Improving a nanobody against a Proteus mirabilis acetyltransferase

The target was an acetyltransferase from Proteus mirabilis: MKCLTAIDKSIINNPFYVIDDKKLSIPVASGFLDLKTGFAEAIFTLPECMGKGYAGLILKQLQYEAKQRNFVQLFLDATPNAMLFYLKQGFTVLEEREYYSSLAQANLHCYRMYIDL

The starting nanobody, numbered sequentially along the chain like the target, was: QVQLVESGGGLAKPGGSLRLSCVATGTIRRINFMGWYRQAPGKDRELVAEIIGSDRINYADSVKGRFTISRDDAKNAVYLQMSDLKSEDTAVYYCNINPVVPGPGRRTSENYWGQGTRVTVSS

The predicted pose of the binder on its target:
């Protein structure tokens, strides 16, 4: 996740949501809607905070933002580990994709998914 | 109905160039994303290049600096300029386009795939 002060202009101009956990006093979940593409991006939850519904709250808000802007669908690219979570949120798998990542030095898989708004 | 017409494949020498074209026909309001994939014999189909929305472009690491994806919105077309071709680029190349089509209560999540165009790079 890029810091807002480290400047990714797509983040600055896009609806961006962060959830803070008062007990931890830190941001524990985030995500944004890319208005140029219609994709939910940078959906993140701290590992120790997973399973508490934070990502679901972020996604509900991003769906709302997309619907208010007359998008007909919200898209995202999911890792295999997250695919079941997005299915439970009502997303549908559109395409399984494979690509080479030089950082990981391996082929990676992702699922392009969508939800009708 | 949306139909994809692919062209531009063929035989090339190492270091050579080819330009692939894919034109989507039919009634299309806009294109959500488009791209090129390839499948070599005995391998899974892999992403080569894609355009998402108006301006986000992704390339496979193996083709960065050698291939350029572009679009022509007036023609609903996507192109792949392939330069400095190598033997490992030998594959069948597939166009992928996800259009928004008109209609009441319509679904817009359909992917369309071309039938594939072969690229062979050999001396």
């Amino acid at each position: 996740m890029k810091c807002l002060t480290a400047i990714d202009k797509s983040i600055i101009n896009n609806p961006f949501y962060v959830i803070d956990d008062k007990k931890l006093s830190i941001p524990v979940a985030s995500g944004f809607l890319d208005l140029k593409t219609g994709f939910a991006e940078a959906i993140f939850t701290l590992p120790e905070c997973m399973g508490k519904g934070y990502a679901g709250l972020i996604l509900k808000q991003l769906q709302y933002e997309a619907k208010q802007r007359n998008f007909v669908q919200l898209f995202l690219d999911a890792t295999p580990n997250a695919m079941l979570f997005y299915l439970k949120q009502g997303f549908t798998v559109l395409e399984e994709r494979e690509y080479y990542s030089s950082l990981a030095q391996a082929n990676l898989h992702c699922y392009r998914m969508y939800i009708d708004l | 109905q949306v139909q994809l017409v692919e062209s531009g494949g063929g035989l090339a020498k190492p270091g050579g160039s080819l330009r692939l074209s894919c034109v989507a026909t039919g009634t299309i309001r806009r294109i959500n994303f488009m791209g090129w994939y390839r499948q070599a014999p005995g391998k899974d189909r892999e992403l080569v290049a894609e355009i998402i929305g108006s301006d986000r472009i992704n390339y496979a690491d193996s083709v960065k600096g050698r291939f350029t994806i572009s679009r022509d919105d007036a023609k609903n077309a996507v192109y792949l300029q392939m330069s400095d071709l190598k033997s490992e680029d030998t594959a069948v190349y597939y166009c992928n386009i996800n259009p928004v089509v008109p209609g009441p209560g319509r679904r817009t999540s359909e992917n369309y795939w071309g039938q594939g165009t072969r690229v062979t790079v050999s001396s």

All structures were computer models, and every effect on binding was predicted from them, not measured.

The first mutant combined N32Y in CDR1 with S109G in CDR3, and predicted affinity decreased sharply. In the parent, the best design so far, binder N32 lay against target F75 and binder S109 against target Y114. The mutant could not be placed reliably. Tyrosine may have crowded the site, or glycine may have loosened the loop.

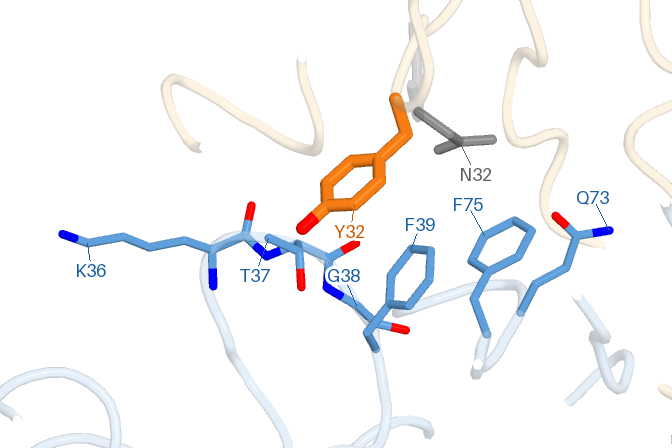
N32Y is overlaid on the parent's pose near target F39 and F75, with the old side chain gray, the new one orange and target residues blue. Throughout, dashed lines are the polar contacts of just the one model drawn; a bond that most other predictions lack is treated as absent in the text.

With N58F in CDR2, the modelled interaction got stronger. The asparagine had no consistent partner, whereas the phenylalanine rested against target Y99. Pairing aromatic rings buries nonpolar surface, which probably explained the gain. This mutant became the parent.

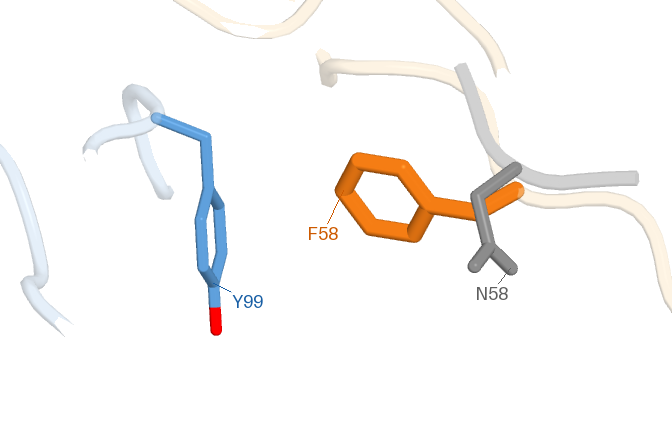
Binder N58F is shown beside target Y99.

The CDR3 substitutions S109G, E110I and N111R came out far behind in the prediction. Binder S109 had touched target Y114, and binder E110 had grazed target L94. Binder N111 had leaned on that leucine and hydrogen-bonded to target E95. An arginine might seem well suited to this glutamate, but no dependable binding mode emerged, and the three effects could not be separated.

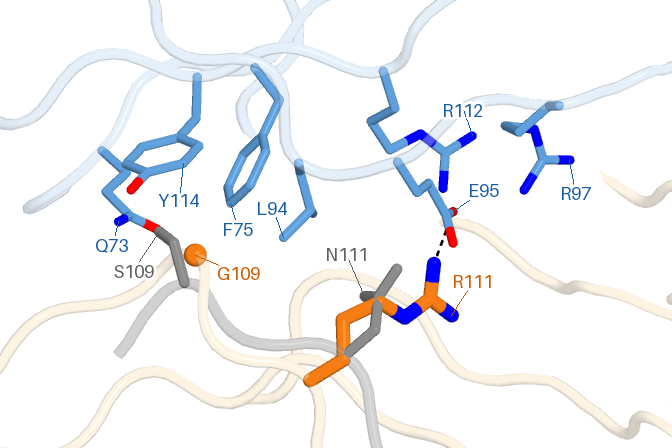
N111R and S109G appear with target L94, E95 and Y114.

Pairing R29D in CDR1 with S54D in CDR2 increased predicted affinity. Binder position 29 had no stable contact before or after, and position 54 still only brushed target K36. Elsewhere, binder R107 gained a hydrogen bond to the backbone of target N70, while binder S109 left target Y114 and binder N111 lost its bond to target E95. Extra negative charge may have suited the nearby lysine, though the contacts offered no clear explanation. Both substitutions were carried forward.

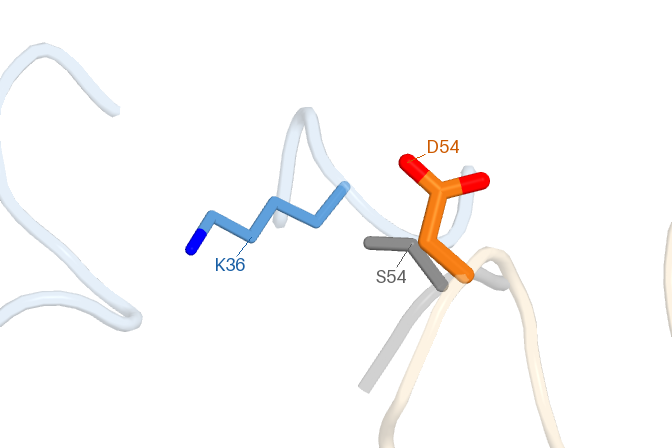
Binder S54D is shown near target K36.

The next mutant carried F33L in CDR1, D54S in CDR2 and V100I in CDR3, and its modelled interaction was much weaker. It had no trustworthy pose. In the parent, binder F33 nestled among target F39, F75, L94 and R112, while binder D54 and V100 only skimmed target K36 and V72, respectively. Losing such a well-surrounded ring was a plausible cause, although F33L was not tested alone.

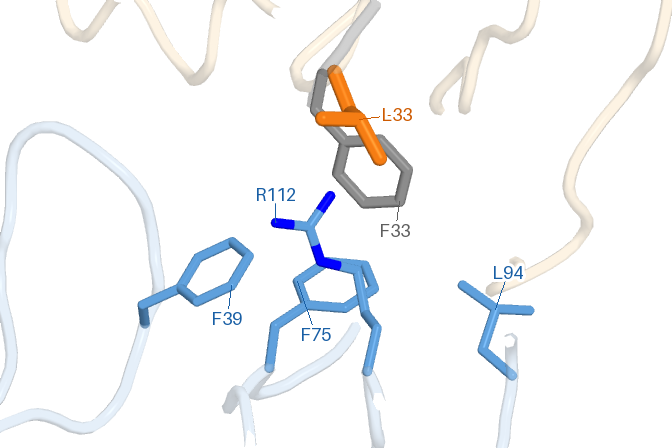
F33L is overlaid on the parent's pose among target F39, F75, L94 and R112.

Predicted affinity decreased with N111I in CDR3. Isoleucine sat against target L94 just as asparagine had, but the surroundings shifted. Binder Y37 traded its hydrogen bond from target R97 to E95, binder N96 also bonded to that glutamate, and binder S109 regained target Y114. Meanwhile, binder R56 lost a salt bridge to target D34, and binder R107 its bond to target N70. These losses may have outweighed any benefit of a more hydrophobic side chain.

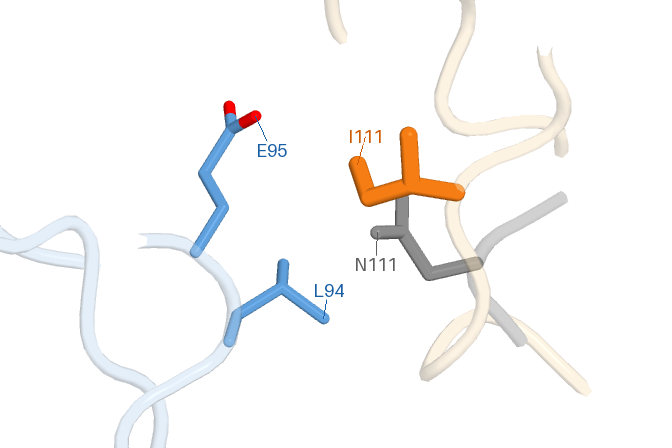
N111I is shown with target L94 and E95.

N98V, also in CDR3, finished far behind the parent in the prediction. Binder N98 had made only glancing contact with target F75 and L94, yet the mutant could not be positioned with confidence. Those contacts did not explain the loss. The asparagine may instead have supported the loop's shape.

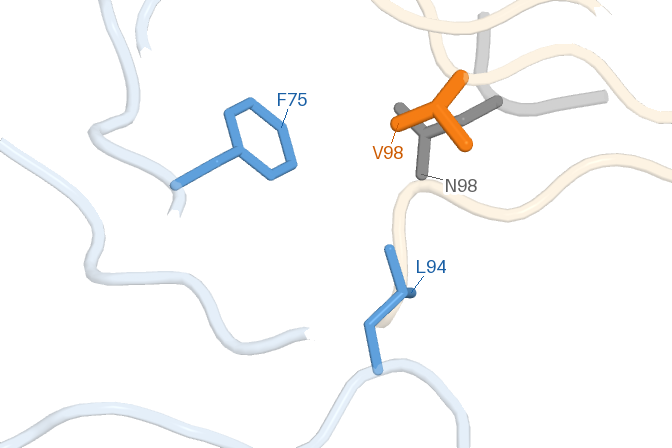
N98V appears near target F75 and L94.

Combining R56Y in CDR2 with S109F and N111T in CDR3 greatly weakened the modelled interaction. In the parent, binder R56 formed salt bridges with target D34 and E41. Binder S109 lay against target V72 and Q73, hydrogen-bonding to the latter, and binder N111 met target L94. No convincing complex remained, plausibly because a paired charge was removed while a bulky ring replaced a small polar group.

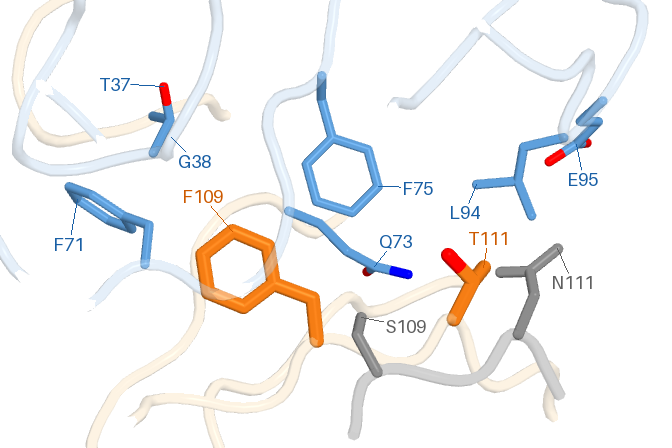
S109F and N111T are shown with target Q73, F75, L94 and E95.

N32W in CDR1 with E50Q in CDR2 brought a large decrease in predicted affinity. Binder N32 had rested on target F75, and binder E50 had formed salt bridges with target R97 and R112. Glutamine keeps roughly the shape of glutamate without its charge, and tryptophan needs much more room than asparagine. Either change could have accounted for the lack of a reliable pose.

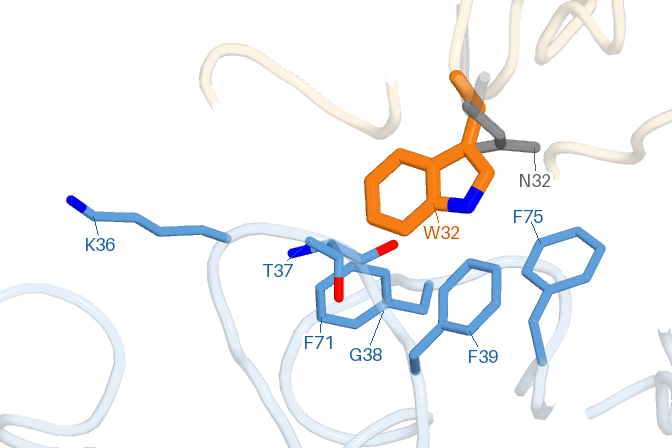
N32W is overlaid on the parent's pose near target F39 and F75.

A mutant with F33Y in CDR1 and I52N in CDR2 fell far behind in the prediction, and its placement was uncertain. Binder F33 had occupied the largely hydrophobic patch around target F39, F75 and L94, while binder I52 had covered target T37 and F39. Both substitutions put polar groups against this surface, where burying them may have been costly.

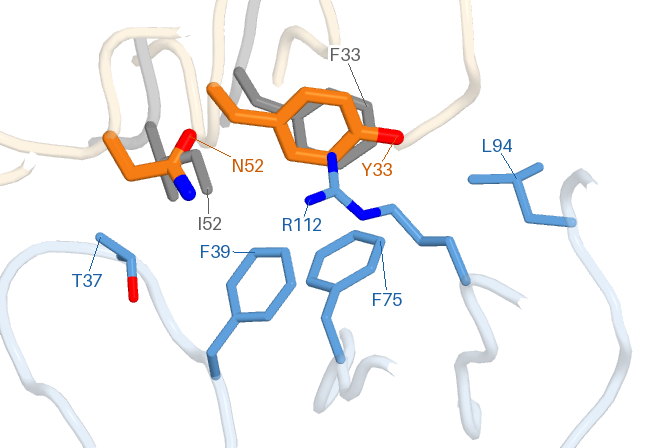
F33Y and I52N appear with target T37, F39, F75, L94 and R112.

The CDR3 substitution S109N weakened the modelled interaction. Asparagine stayed against target Q73 but lost the serine's hydrogen bond to it and its contact with target V72. Binder R107 also lost its bond to target N70. Polarity alone seemed insufficient here, with the shorter serine fitting better.

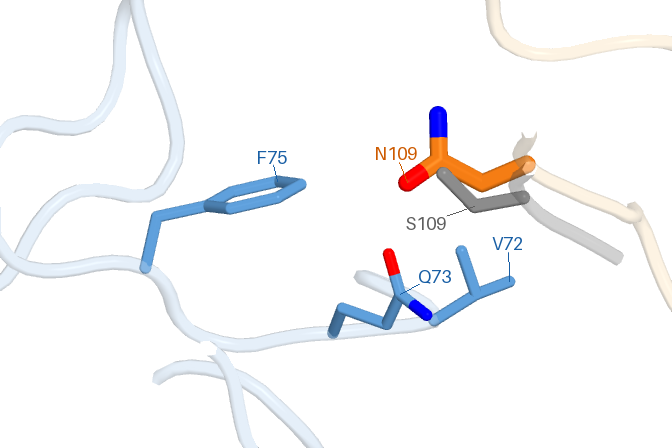
S109N is shown near target V72, Q73 and F75.

With R107K in CDR3, predicted affinity decreased steeply. The arginine had hydrogen-bonded to the backbone of target N70, and the lysine mutant gave no credible complex despite keeping the charge. Lysine is shorter and offers fewer hydrogen-bonding geometries, but one bond hardly explained so large a loss.

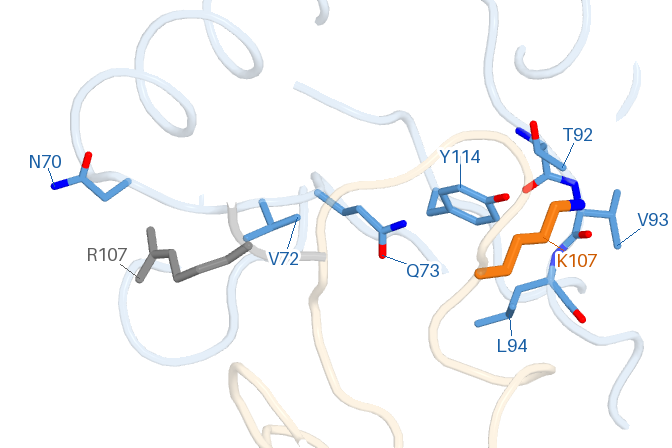
R107K is overlaid on the parent's pose with target N70, V72 and Q73.

Together, P104S, R107Q and T108I in CDR3 left predicted affinity about the same, and the parent was retained. Binder position 104 still had no regular partner, and position 108 still grazed target V72. Glutamine at 107 gave up the bond to target N70 and merely brushed V72. That bond was apparently dispensable in this combination, so its loss was an unlikely full explanation for the lysine result.

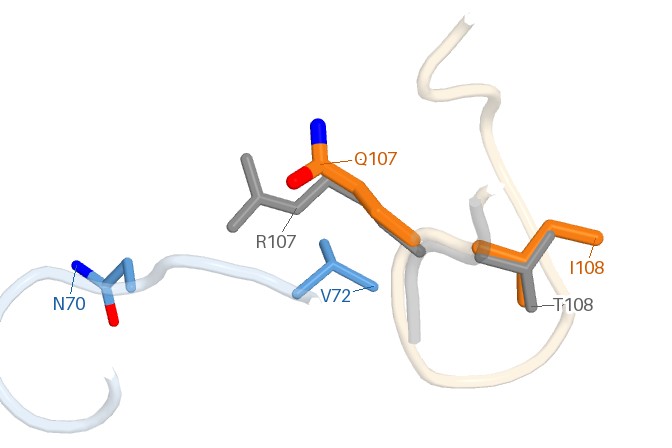
R107Q and T108I appear beside target N70 and V72.

When R107Q was paired with N98R in the same loop, the modelled interaction got much weaker, with no dependable pose. In the parent, binder R107 bonded to target N70, and binder N98 lightly touched target F75 and L94. Since R107Q had been tolerated in other company and N98V had fared badly alone, suspicion fell on position 98.

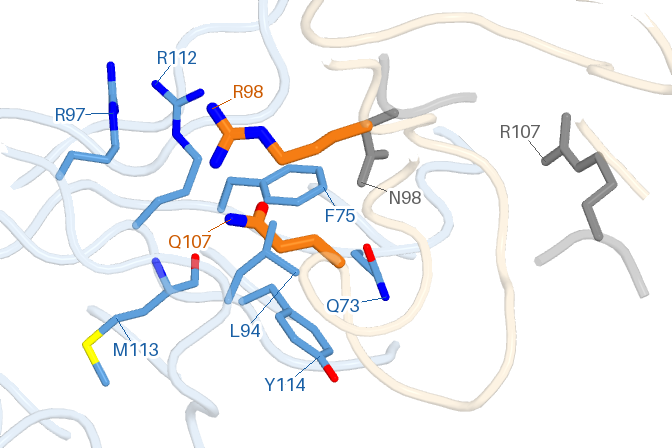
R107Q and N98R are overlaid on the parent's pose near target Q73, F75, L94 and R112.

E50W in CDR2 came out far behind in the prediction and could not be placed reliably. It removed the carboxylate that bridged target R97 and R112 and put a large neutral ring in its place. Lost charge pairing and crowding could both have contributed.

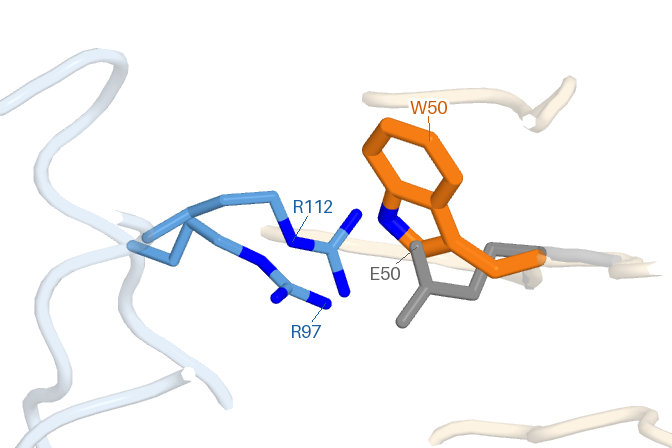
E50W is overlaid on the parent's pose beside target R97 and R112.

R56L in CDR2 decreased predicted affinity. Leucine settled against target T37, but the arginine's salt bridges to target D34 and E41 were gone. A modest nonpolar contact apparently could not replace a positive charge beside two acidic residues.

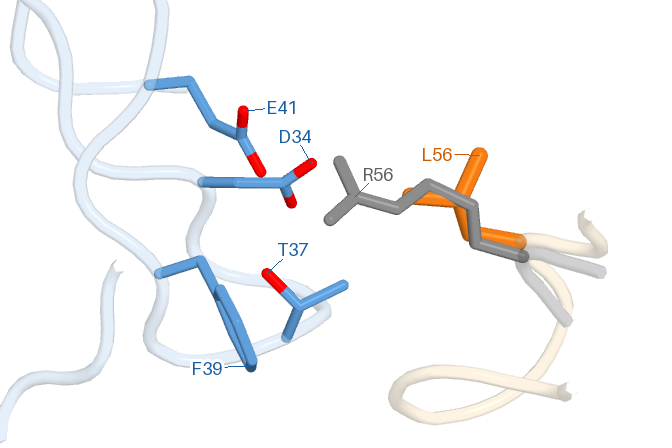
R56L is shown with target D34, T37, F39 and E41.

With P99A, G103S and P104S in CDR3, the mutant came out ahead in the prediction and became the parent. None of these positions engaged the target consistently before or after, but binder V100 now rested against target V72. Replacing proline and glycine alters the shapes a backbone can adopt, so the substitutions together may have let the loop settle more favorably.

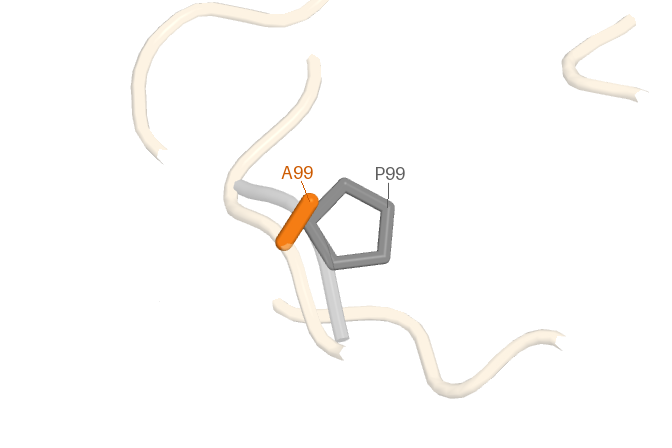
Binder P99A is shown, with no target residue close enough to be drawn.

N32M in CDR1 with R56Y in CDR2 made the modelled interaction much weaker. Methionine kept the contact with target F75, whereas tyrosine lost the salt bridges to target D34 and E41 and only skimmed T37. Binder D61, in the framework, also lost its backbone hydrogen bond to target Y100 and its contacts with target Y100 and S101. The result fitted a need for the salt bridges, though methionine may have contributed.

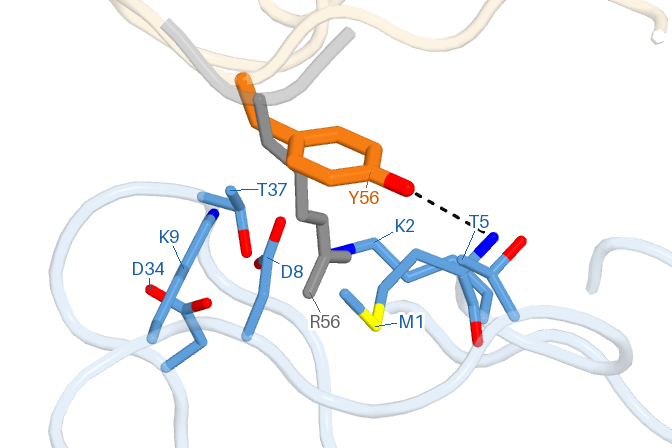
R56Y appears with target residues including D34 and T37.

The CDR2 substitutions E50A, G53Q and R56K greatly decreased predicted affinity, leaving no convincing binding mode. Alanine could not pair with target R97 and R112, and glutamine added bulk where glycine had grazed target K36 and T37. Lysine kept the charge that had served target D34 and E41, but with a different geometry. Their individual effects remained unknown.

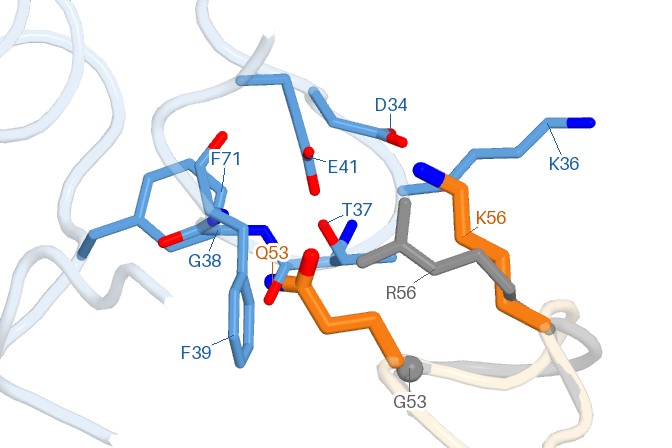
R56K and G53Q are overlaid on the parent's pose near target D34, K36, T37 and E41.

The best design carried R29D, S54D, N58F, P99A, G103S and P104S. It came out far ahead of the start in the prediction, with moderate confidence in its modelled interface. Its sequence was: QVQLVESGGGLAKPGGSLRLSCVATGTIDRINFMGWYRQAPGKDRELVAEIIGDDRIFYADSVKGRFTISRDDAKNAVYLQMSDLKSEDTAVYYCNINAVVPSSGRRTSENYWGQGTRVTVSS

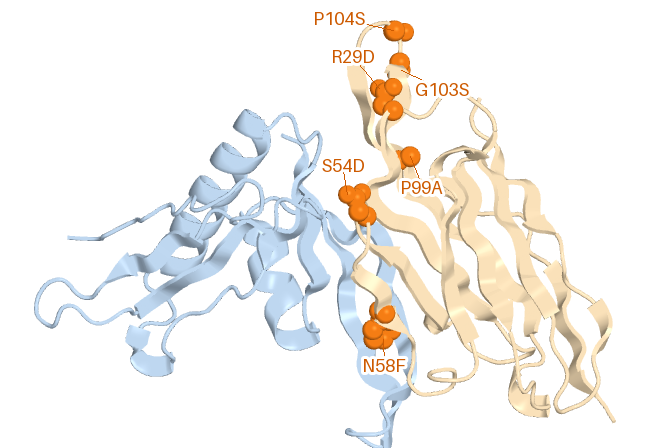
The final complex is shown with the target pale blue, the binder pale orange and side chains that differ from the start as orange spheres.

The predictions favored a hydrophobic center flanked by matched charges. Binder F33 and I52 covered the patch formed by target F39, F75 and L94, and an aromatic ring at binder position 58 added contact with target Y99. Position 50 was best left as glutamate, facing target R97 and R112, and position 56 as arginine, facing target D34 and E41. The binder's framework added backbone hydrogen bonds through L47 and D61, which were never varied.

In CDR3, the predictions favored asparagine at 98 and 111, a small serine at 109 and arginine over lysine at 107, along with the combination of alanine at 99 and serines at 103 and 104. They argued against removing the paired charges at binder positions 50 and 56. Less certainly, because these were tried only in combinations, they also argued against bulky residues at 32, a smaller or more polar residue at 33, and a polar one at 52.